Editing a nanobody against an S1 motif protein

An aspartate sat in a loop of the target, the S1 motif domain-containing protein of a Planctomycetota bacterium, placing a negative charge beside strands bearing valine and threonine. A nanobody directed at this site was edited, each time starting from the best design so far. All structures and binding outcomes here were computed, not measured.

Target sequence: MSCDWLKPYIGCVVVCDLDEFYLVIGTLTDVSDLHLAFVDADLHDHREANSTKEVYVMETRKIGVRVNRARLAIPLHRLVGISRMDEVVA

Starting nanobody, numbered sequentially along the chain: ELQLVESGGGLVQAGGSLTVSCAASGRPLSTFVNGWSRQAPGKERELVAVISTSGVLVYADTVKGRFTISRDNAKNTLYLQMNSLKPEDTAMYYCAAISLSPDFPTYWGQGTQVTVSG

A model of the two together, with the target as the first chain:
């Protein structure tokens, strides 16, 4: 599967839903057929959260990205969905 | 409220070097992810180089080893040093400041033209 459809997101702060428990919120810098790469990313493990993923994302809209990874790559096959941070709705 | 002004573009021979600059006013560049993008006629804009808020550097494969991004926080200025230039590097070069908070847009400069002949 080609990664061409992801190219418009390069240079954007994006919200990536991964398998089951993980979110990535950060600046997308590169895509390939195998991976997405980010700088200034929040890799969030939702298993221990007191709130929903939706609440977490809305908090991030208000306070900005809670960076915990200066550089991050994730495998493309783990991606469930991607949106621009500025297109997240309540 | 953040203004970005690029300069330093021009005509250069293939194999040559050129540095483009982006002077910022209004807010510190260091609070943004900073980047250079370029757009050649008839092509989509492409991200060329990034410096993160913590100083992490990322380059497109097409420029890796030839281009160097840097930021001078005291002068609030972003730089792109371009070496071993090729005709395919010909483009309008734009600097950007990407906010980690959606309350602020991504800020763009007006661009500076780099033309590589020969």
């Amino acid at each position: 599967m080609s990664c061409d459809w992801l190219k418009p997101y390069i240079g954007c702060v994006v919200v990536c839903d991964l398998d089951e428990f993980y979110l990535v919120i950060g600046t997308l810098t590169d895509v390939s057929d195998l991976h997405l790469a980010f700088v200034d990313a929040d890799l969030h493990d939702h298993r221990e959260a007191n709130s929903t993923k939706e609440v977490y994302v809305m908090e991030t809209r208000k306070i900005g990205v809670r960076v915990n990874r200066a550089r991050l790559a994730i495998p493309l096959h783990r991606l469930v969905g991607i949106s621009r941070m500025d297109e997240v709705v309540a | 409220e953040l203004q970005l002004v690029e300069s330093g573009g021009g005509l250069v021979q293939a194999g040559g070097s050129l540095t483009v600059s982006c002077a910022a006013s209004g807010r510190p560049l260091s609070t943004f992810v900073n980047g250079w993008s370029r757009q050649a006629p008839g092509k989509e804009r492409e991200l060329v180089a990034v410096i993160s808020t913590s100083g992490v550097l990322v380059y497109a494969d097409t420029v890796k080893g030839r281009f160097t991004i840097s930021r001078d926080n005291a002068k609030n200025t972003l730089y792109l040093q371009m070496n071993s230039l090729k005709p395919e590097d010909t483009a309008m070069y734009y600097c950007a400041a990407i906010s980690l908070s959606p309350d602020f847009p991504t800020y763009w400069g007006q661009g500076t033209q780099v033309t590589v002949s020969g």

In the starting model, the nanobody's CDR1 and CDR2 loops met the target around Val39 and Asp40, while CDR3 reached Gly11, Arg61 and Val65.

The first design had aspartate in place of Thr53 and methionine in place of Leu100, and its predicted grip loosened greatly. In CDR2, Thr53 had hydrogen-bonded to target Asp40, while Leu100 in CDR3 had rested against target Val65. No reliable complex emerged. Repulsion between the aspartates was plausible, but neither edit was tested alone.

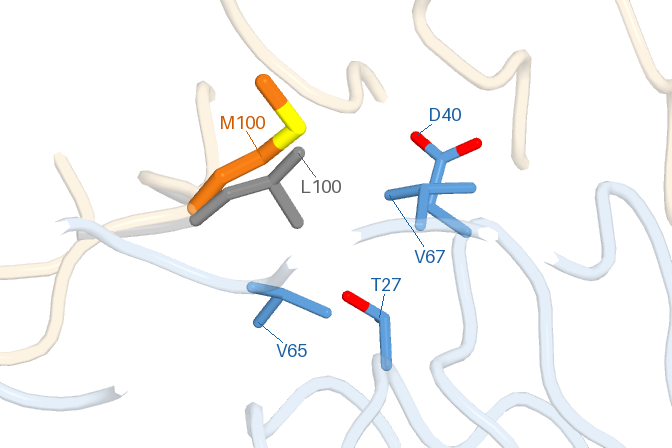
Methionine (new, orange) in place of Leu100 (old, gray), overlaid on the earlier pose, with target Thr27, Asp40, Val65 and Val67 in blue. Only one of the repeated predictions is pictured each time, with dashes for its possible hydrogen bonds; some don't hold up in repeat predictions, and the text doesn't count them.

With arginine in place of Ile98 and asparagine in place of Asp103, both in CDR3, predicted binding was weakened. Ile98 had lain against target Gly11 and Thr27, whereas Asp103 only grazed target Arg61 and Lys62. The new placement was uncertain, but a long, charged arginine may have suited that close contact poorly.

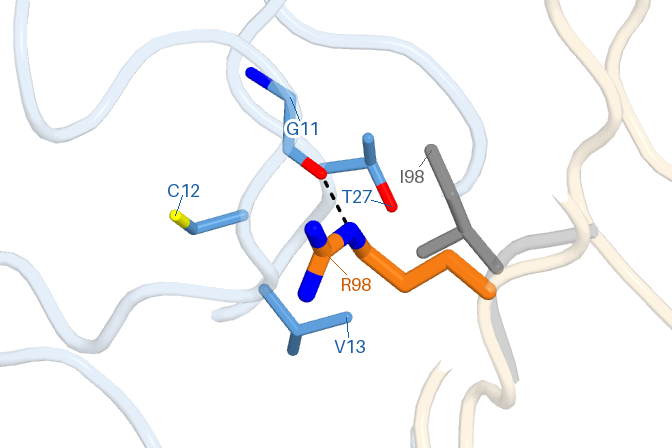
Arginine in place of Ile98, with target Gly11, Cys12, Val13 and Thr27.

The binder with arginine in place of Ser52 and leucine in place of Thr53 was expected to bind far less avidly than the best design so far. These CDR2 residues had contacted target Val39 and Asp40, respectively. No dependable model resulted; arginine's bulk or the loss of threonine's hydrogen-bonding hydroxyl could have been responsible.

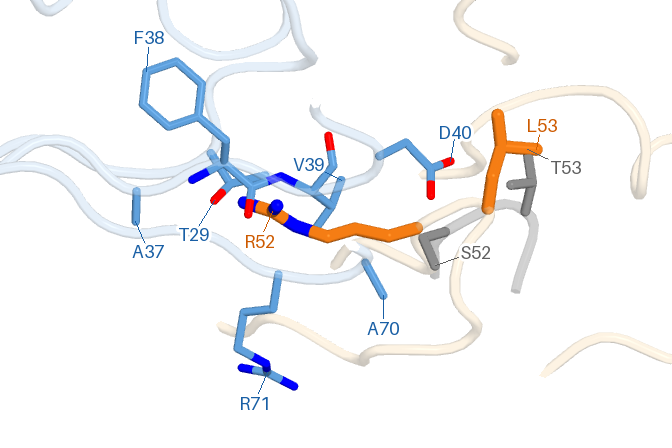
Arginine and leucine in place of Ser52 and Thr53, overlaid on the earlier pose near target Val39 and Asp40.

Lysine in place of Val33 badly hurt predicted binding. This CDR1 valine had nestled against target Thr27, Val39 and Asp40. Lysine might seem a natural partner for the aspartate, but the variant could not be placed reliably, suggesting that a compact fit mattered more than opposite charge.

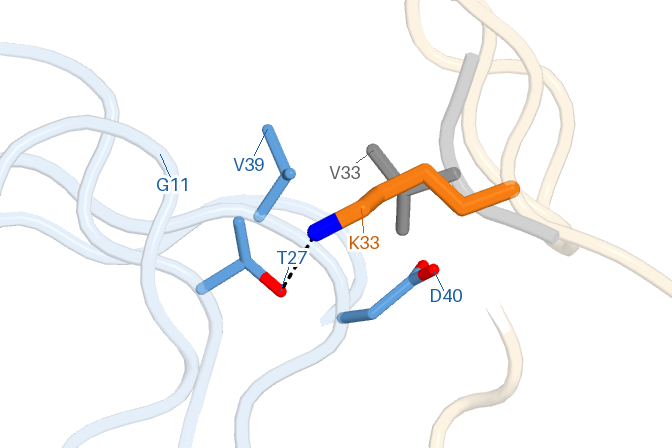
Lysine in place of Val33, with target Thr27, Val39 and Asp40.

For lysine in place of Val33 together with aspartate in place of Pro102, the computed verdict was strongly unfavorable. Pro102 in CDR3 had leaned on target Arg61 and Met85. The new contacts were unresolved, and offering the arginine an acidic partner did not rescue the lysine edit.

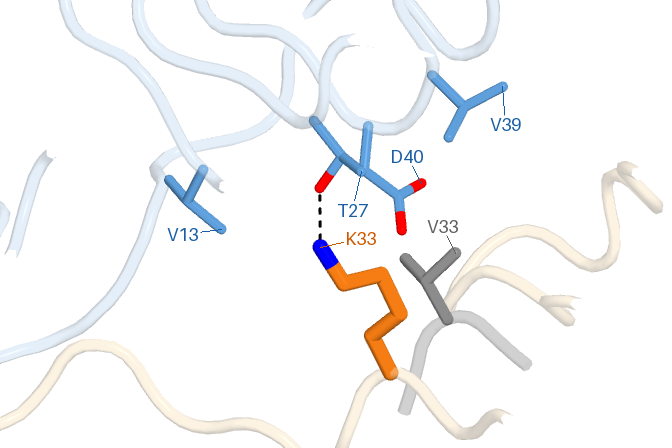
Lysine in place of Val33, with target Val13, Thr27, Val39 and Asp40.

With histidine in place of Ser54, the modelled grip loosened sharply. This CDR2 serine had only brushed target Asp40 and Ala70, yet the variant found no convincing position. Perhaps the ring was too large for this edge of the interface.

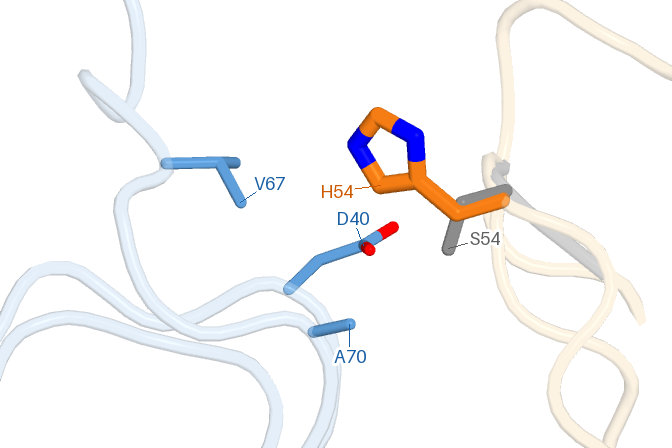
Histidine in place of Ser54, overlaid on the earlier pose near target Asp40, Val67 and Ala70.

When phenylalanine was introduced in place of Leu100 and aspartate in place of Pro102, predicted binding was greatly weakened. The old residues had supplied nonpolar contact with target Val65 and Met85. Without a trustworthy structure, the effects of ring bulk and added charge could not be separated.

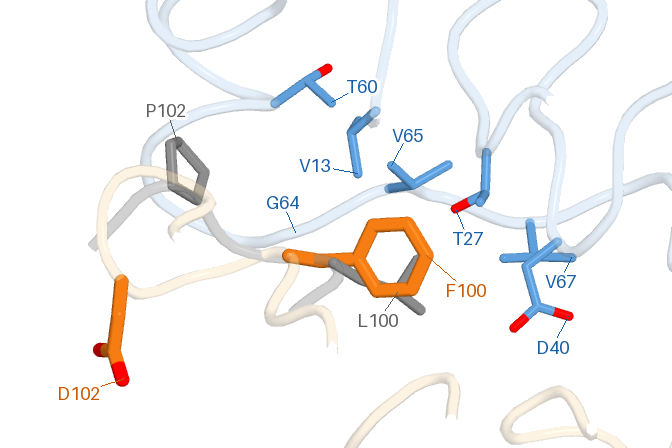
Phenylalanine and aspartate in place of Leu100 and Pro102, with target Val13, Thr60 and Val65.

The binder with threonine in place of Ser54 was expected to bind more avidly than the best design so far. Where serine had hardly reached target Asp40, threonine hydrogen-bonded to it. Binder Ser52 also gained a hydrogen bond to Asp40, and binder Val56 met target Val39. Unlike histidine, threonine remained small and kept a hydroxyl, which its methyl group may have helped orient. This edit was carried forward.

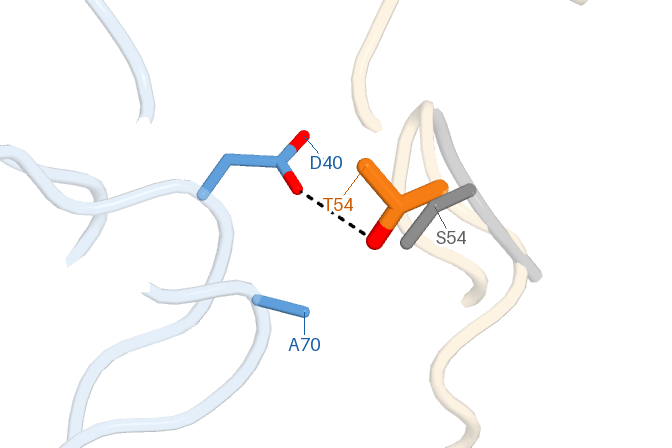
Threonine in place of Ser54, with target Asp40 and Ala70.

Isoleucine in place of Val33, combined with tyrosine in place of Leu57, severely hurt computed binding. Val33 had touched target Asp40, and Leu57 in CDR2 had made a backbone hydrogen bond to target Arg71. Both replacements were larger, so crowding was possible, though the model was too uncertain to show it.

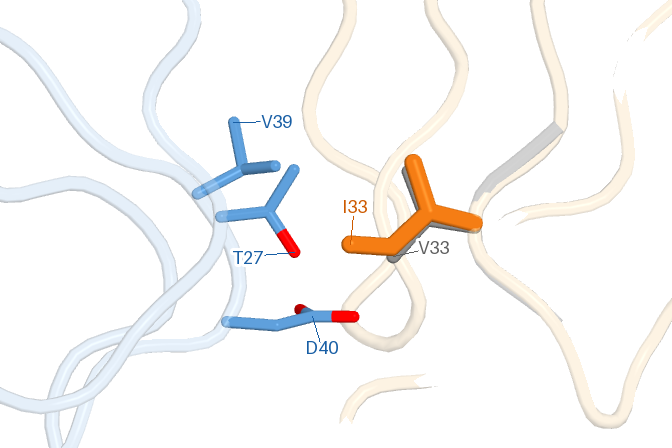
Isoleucine in place of Val33, overlaid on the earlier pose near target Thr27, Val39 and Asp40.

For tryptophan in place of Ser101, the predicted verdict was strongly unfavorable. This CDR3 serine had skimmed target Arg61 and Gly64, and no credible arrangement was found for the variant. Light contact apparently did not mean room for a large ring.

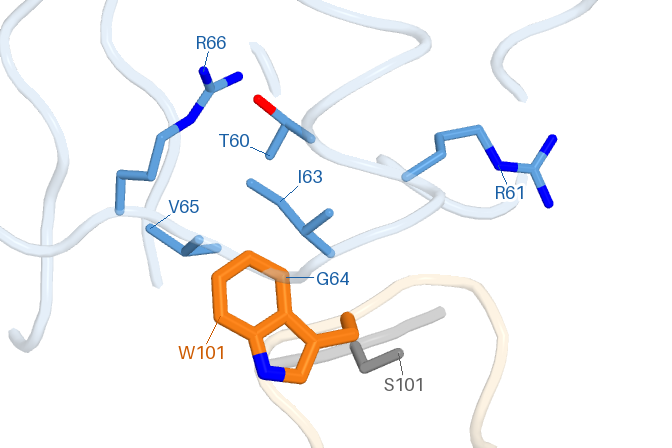
Tryptophan in place of Ser101, overlaid on the earlier pose near target Arg61, Gly64 and Val65.

With asparagine in place of Asp103, the predicted grip neither tightened nor loosened. Faint contact with target Arg61 and Lys62 narrowed to Lys62, and binder Ser52 lost its hydrogen bond to target Asp40. The edit was not kept, but its neutrality pointed to arginine at 98 as the likelier liability in their earlier pairing.

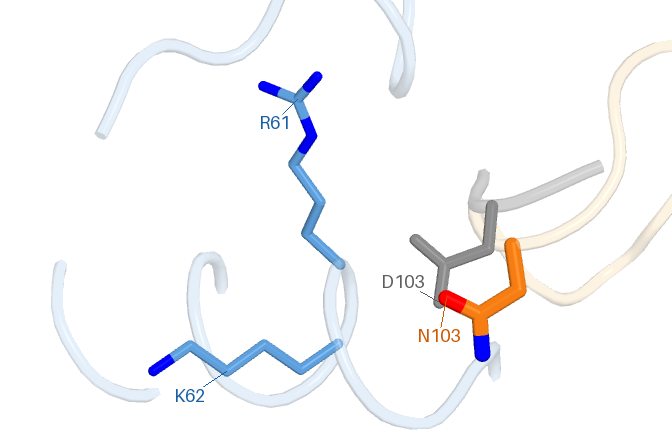
Asparagine in place of Asp103, with target Arg61 and Lys62.

When glycine was introduced in place of Ser101 and tyrosine in place of Pro102, predicted binding was improved. Glycine merely grazed target Gly64, and tyrosine traded proline's packing for a light touch on target Arg61. The gains lay next door: binder Asp103 formed a salt bridge with Arg61, and binder Phe104 settled against target Val13 and Thr60, although binder Ser52 lost its hydrogen bond. Adding glycine and removing proline both free a backbone, which may have let CDR3 rearrange. Both edits were carried forward, their separate contributions unknown.

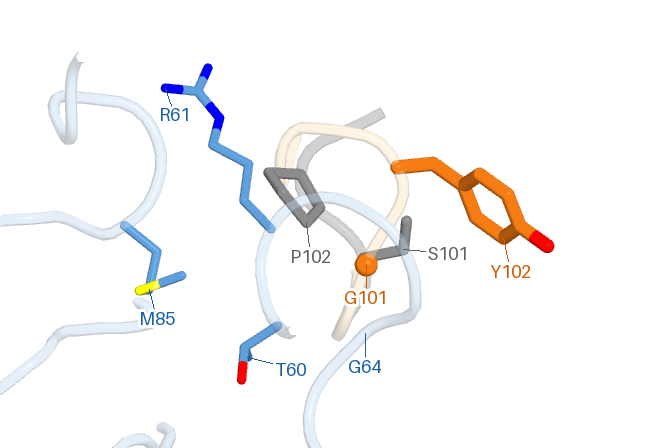
Glycine and tyrosine in place of Ser101 and Pro102, with target Thr60, Arg61, Gly64 and Met85.

The binder with asparagine in place of Ser52 and phenylalanine in place of Val56 was expected to bind far less avidly than the best design so far. Ser52 had sat against target Val39, and Val56 against target Ala70 and Arg71. The complex became uncertain, perhaps because CDR2 had little room for larger side chains.

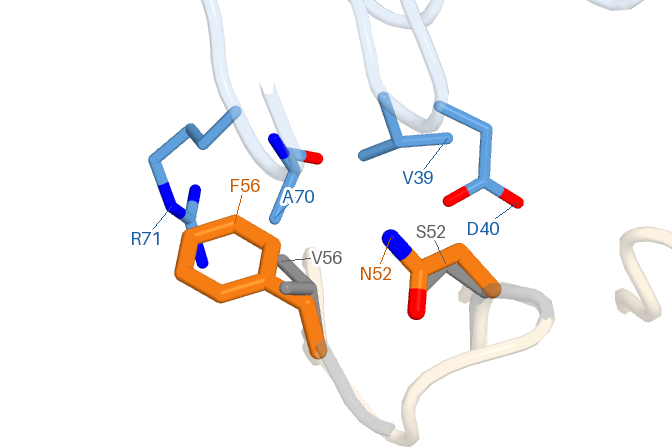
Asparagine and phenylalanine in place of Ser52 and Val56, overlaid on the earlier pose near target Val39, Ala70 and Arg71.

Isoleucine in place of Ser99, with arginine in place of Tyr102, greatly hurt predicted binding. Position 99 still only brushed target Val13, while binder Arg102 and Asp103 gained backbone hydrogen bonds with target Arg61. However, binder Ile98 and Leu100 lost their packing against target Gly11 and Val65, which may have outweighed the new bonds.

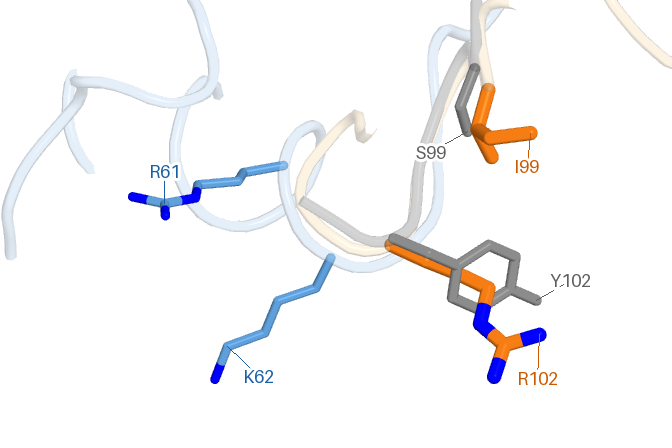
Isoleucine and arginine in place of Ser99 and Tyr102, with target Arg61 and Lys62.

For leucine in place of Ile98 with arginine in place of Tyr102, the computed verdict was neutral. Contact at 98 shifted from target Gly11 to Cys12 and Val13, and the arginine lay against target Lys62. Neighboring CDR3 residues added contacts without net benefit, so neither edit was kept. Arginine's acceptability here cast suspicion on isoleucine at 99 in the preceding design.

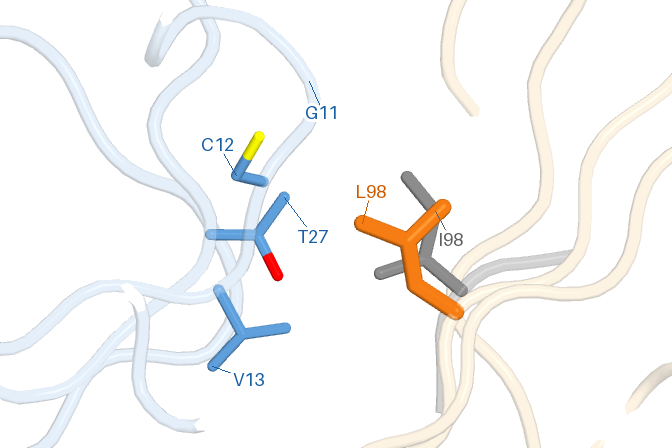
Leucine in place of Ile98, with target Gly11, Cys12, Val13 and Thr27.

With threonine in place of Val33 and asparagine in place of Leu100, the modelled grip loosened. Threonine hydrogen-bonded to target Asp40 but gave up valine's packing. Asparagine retained the contact and backbone bond with target Val65 but no longer rested on Asp40. Despite gains farther along CDR3, exchanging nonpolar surface for polar groups, which are costly to remove from water, seemed a poor trade.

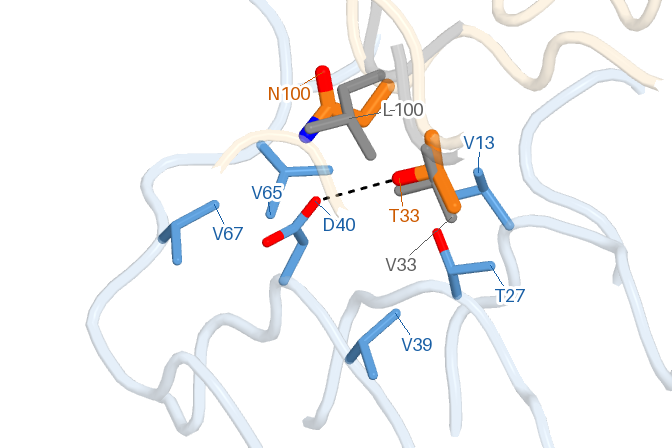
Threonine and asparagine in place of Val33 and Leu100, with target Thr27, Val39, Asp40 and Val65.

The best design overall carried threonine in place of Ser54, glycine in place of Ser101 and tyrosine in place of Pro102. It was predicted, with a confidently modelled interface, to bind far better than the start.

Final sequence: ELQLVESGGGLVQAGGSLTVSCAASGRPLSTFVNGWSRQAPGKERELVAVISTTGVLVYADTVKGRFTISRDNAKNTLYLQMNSLKPEDTAMYYCAAISLGYDFPTYWGQGTQVTVSG

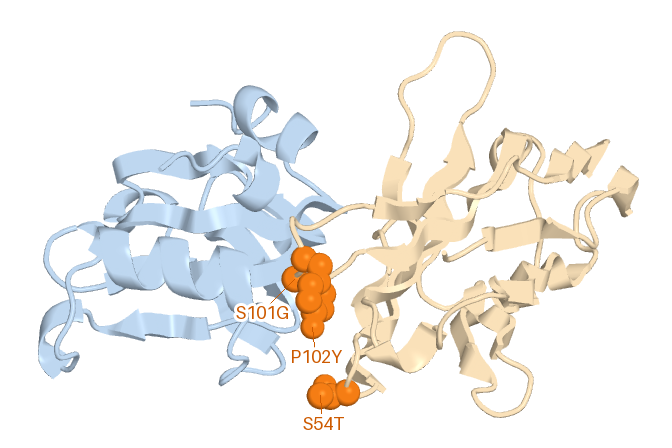
The final complex, with the target pale blue, the binder pale orange and the changed side chains as orange spheres.

Around target Val39 and Asp40, the predictions favored compact binder residues: nonpolar Val33, small Ser52 and hydrogen-bonding Thr53. Threonine was preferred at 54, although its hydrogen bond was not among the final contacts. Binder Leu47, Val50 and Val56 supplied further nonpolar packing, and Leu57 a backbone bond to target Arg71.

In CDR3, they favored aliphatic side chains at 98 and 100, facing target Gly11 and Val65, and the glycine and tyrosine pair at 101 and 102. With that pair, the binder's acidic Asp103 met target Arg61, and aromatic Phe104 covered the target patch around Val13, Val65 and Met85. The predictions argued against lysine at 33 and bulky rings at 54 or 101 and, less certainly because the edits were paired, against enlarging 52, 56 or 99, removing the hydroxyl at 53, or making the nonpolar contacts polar.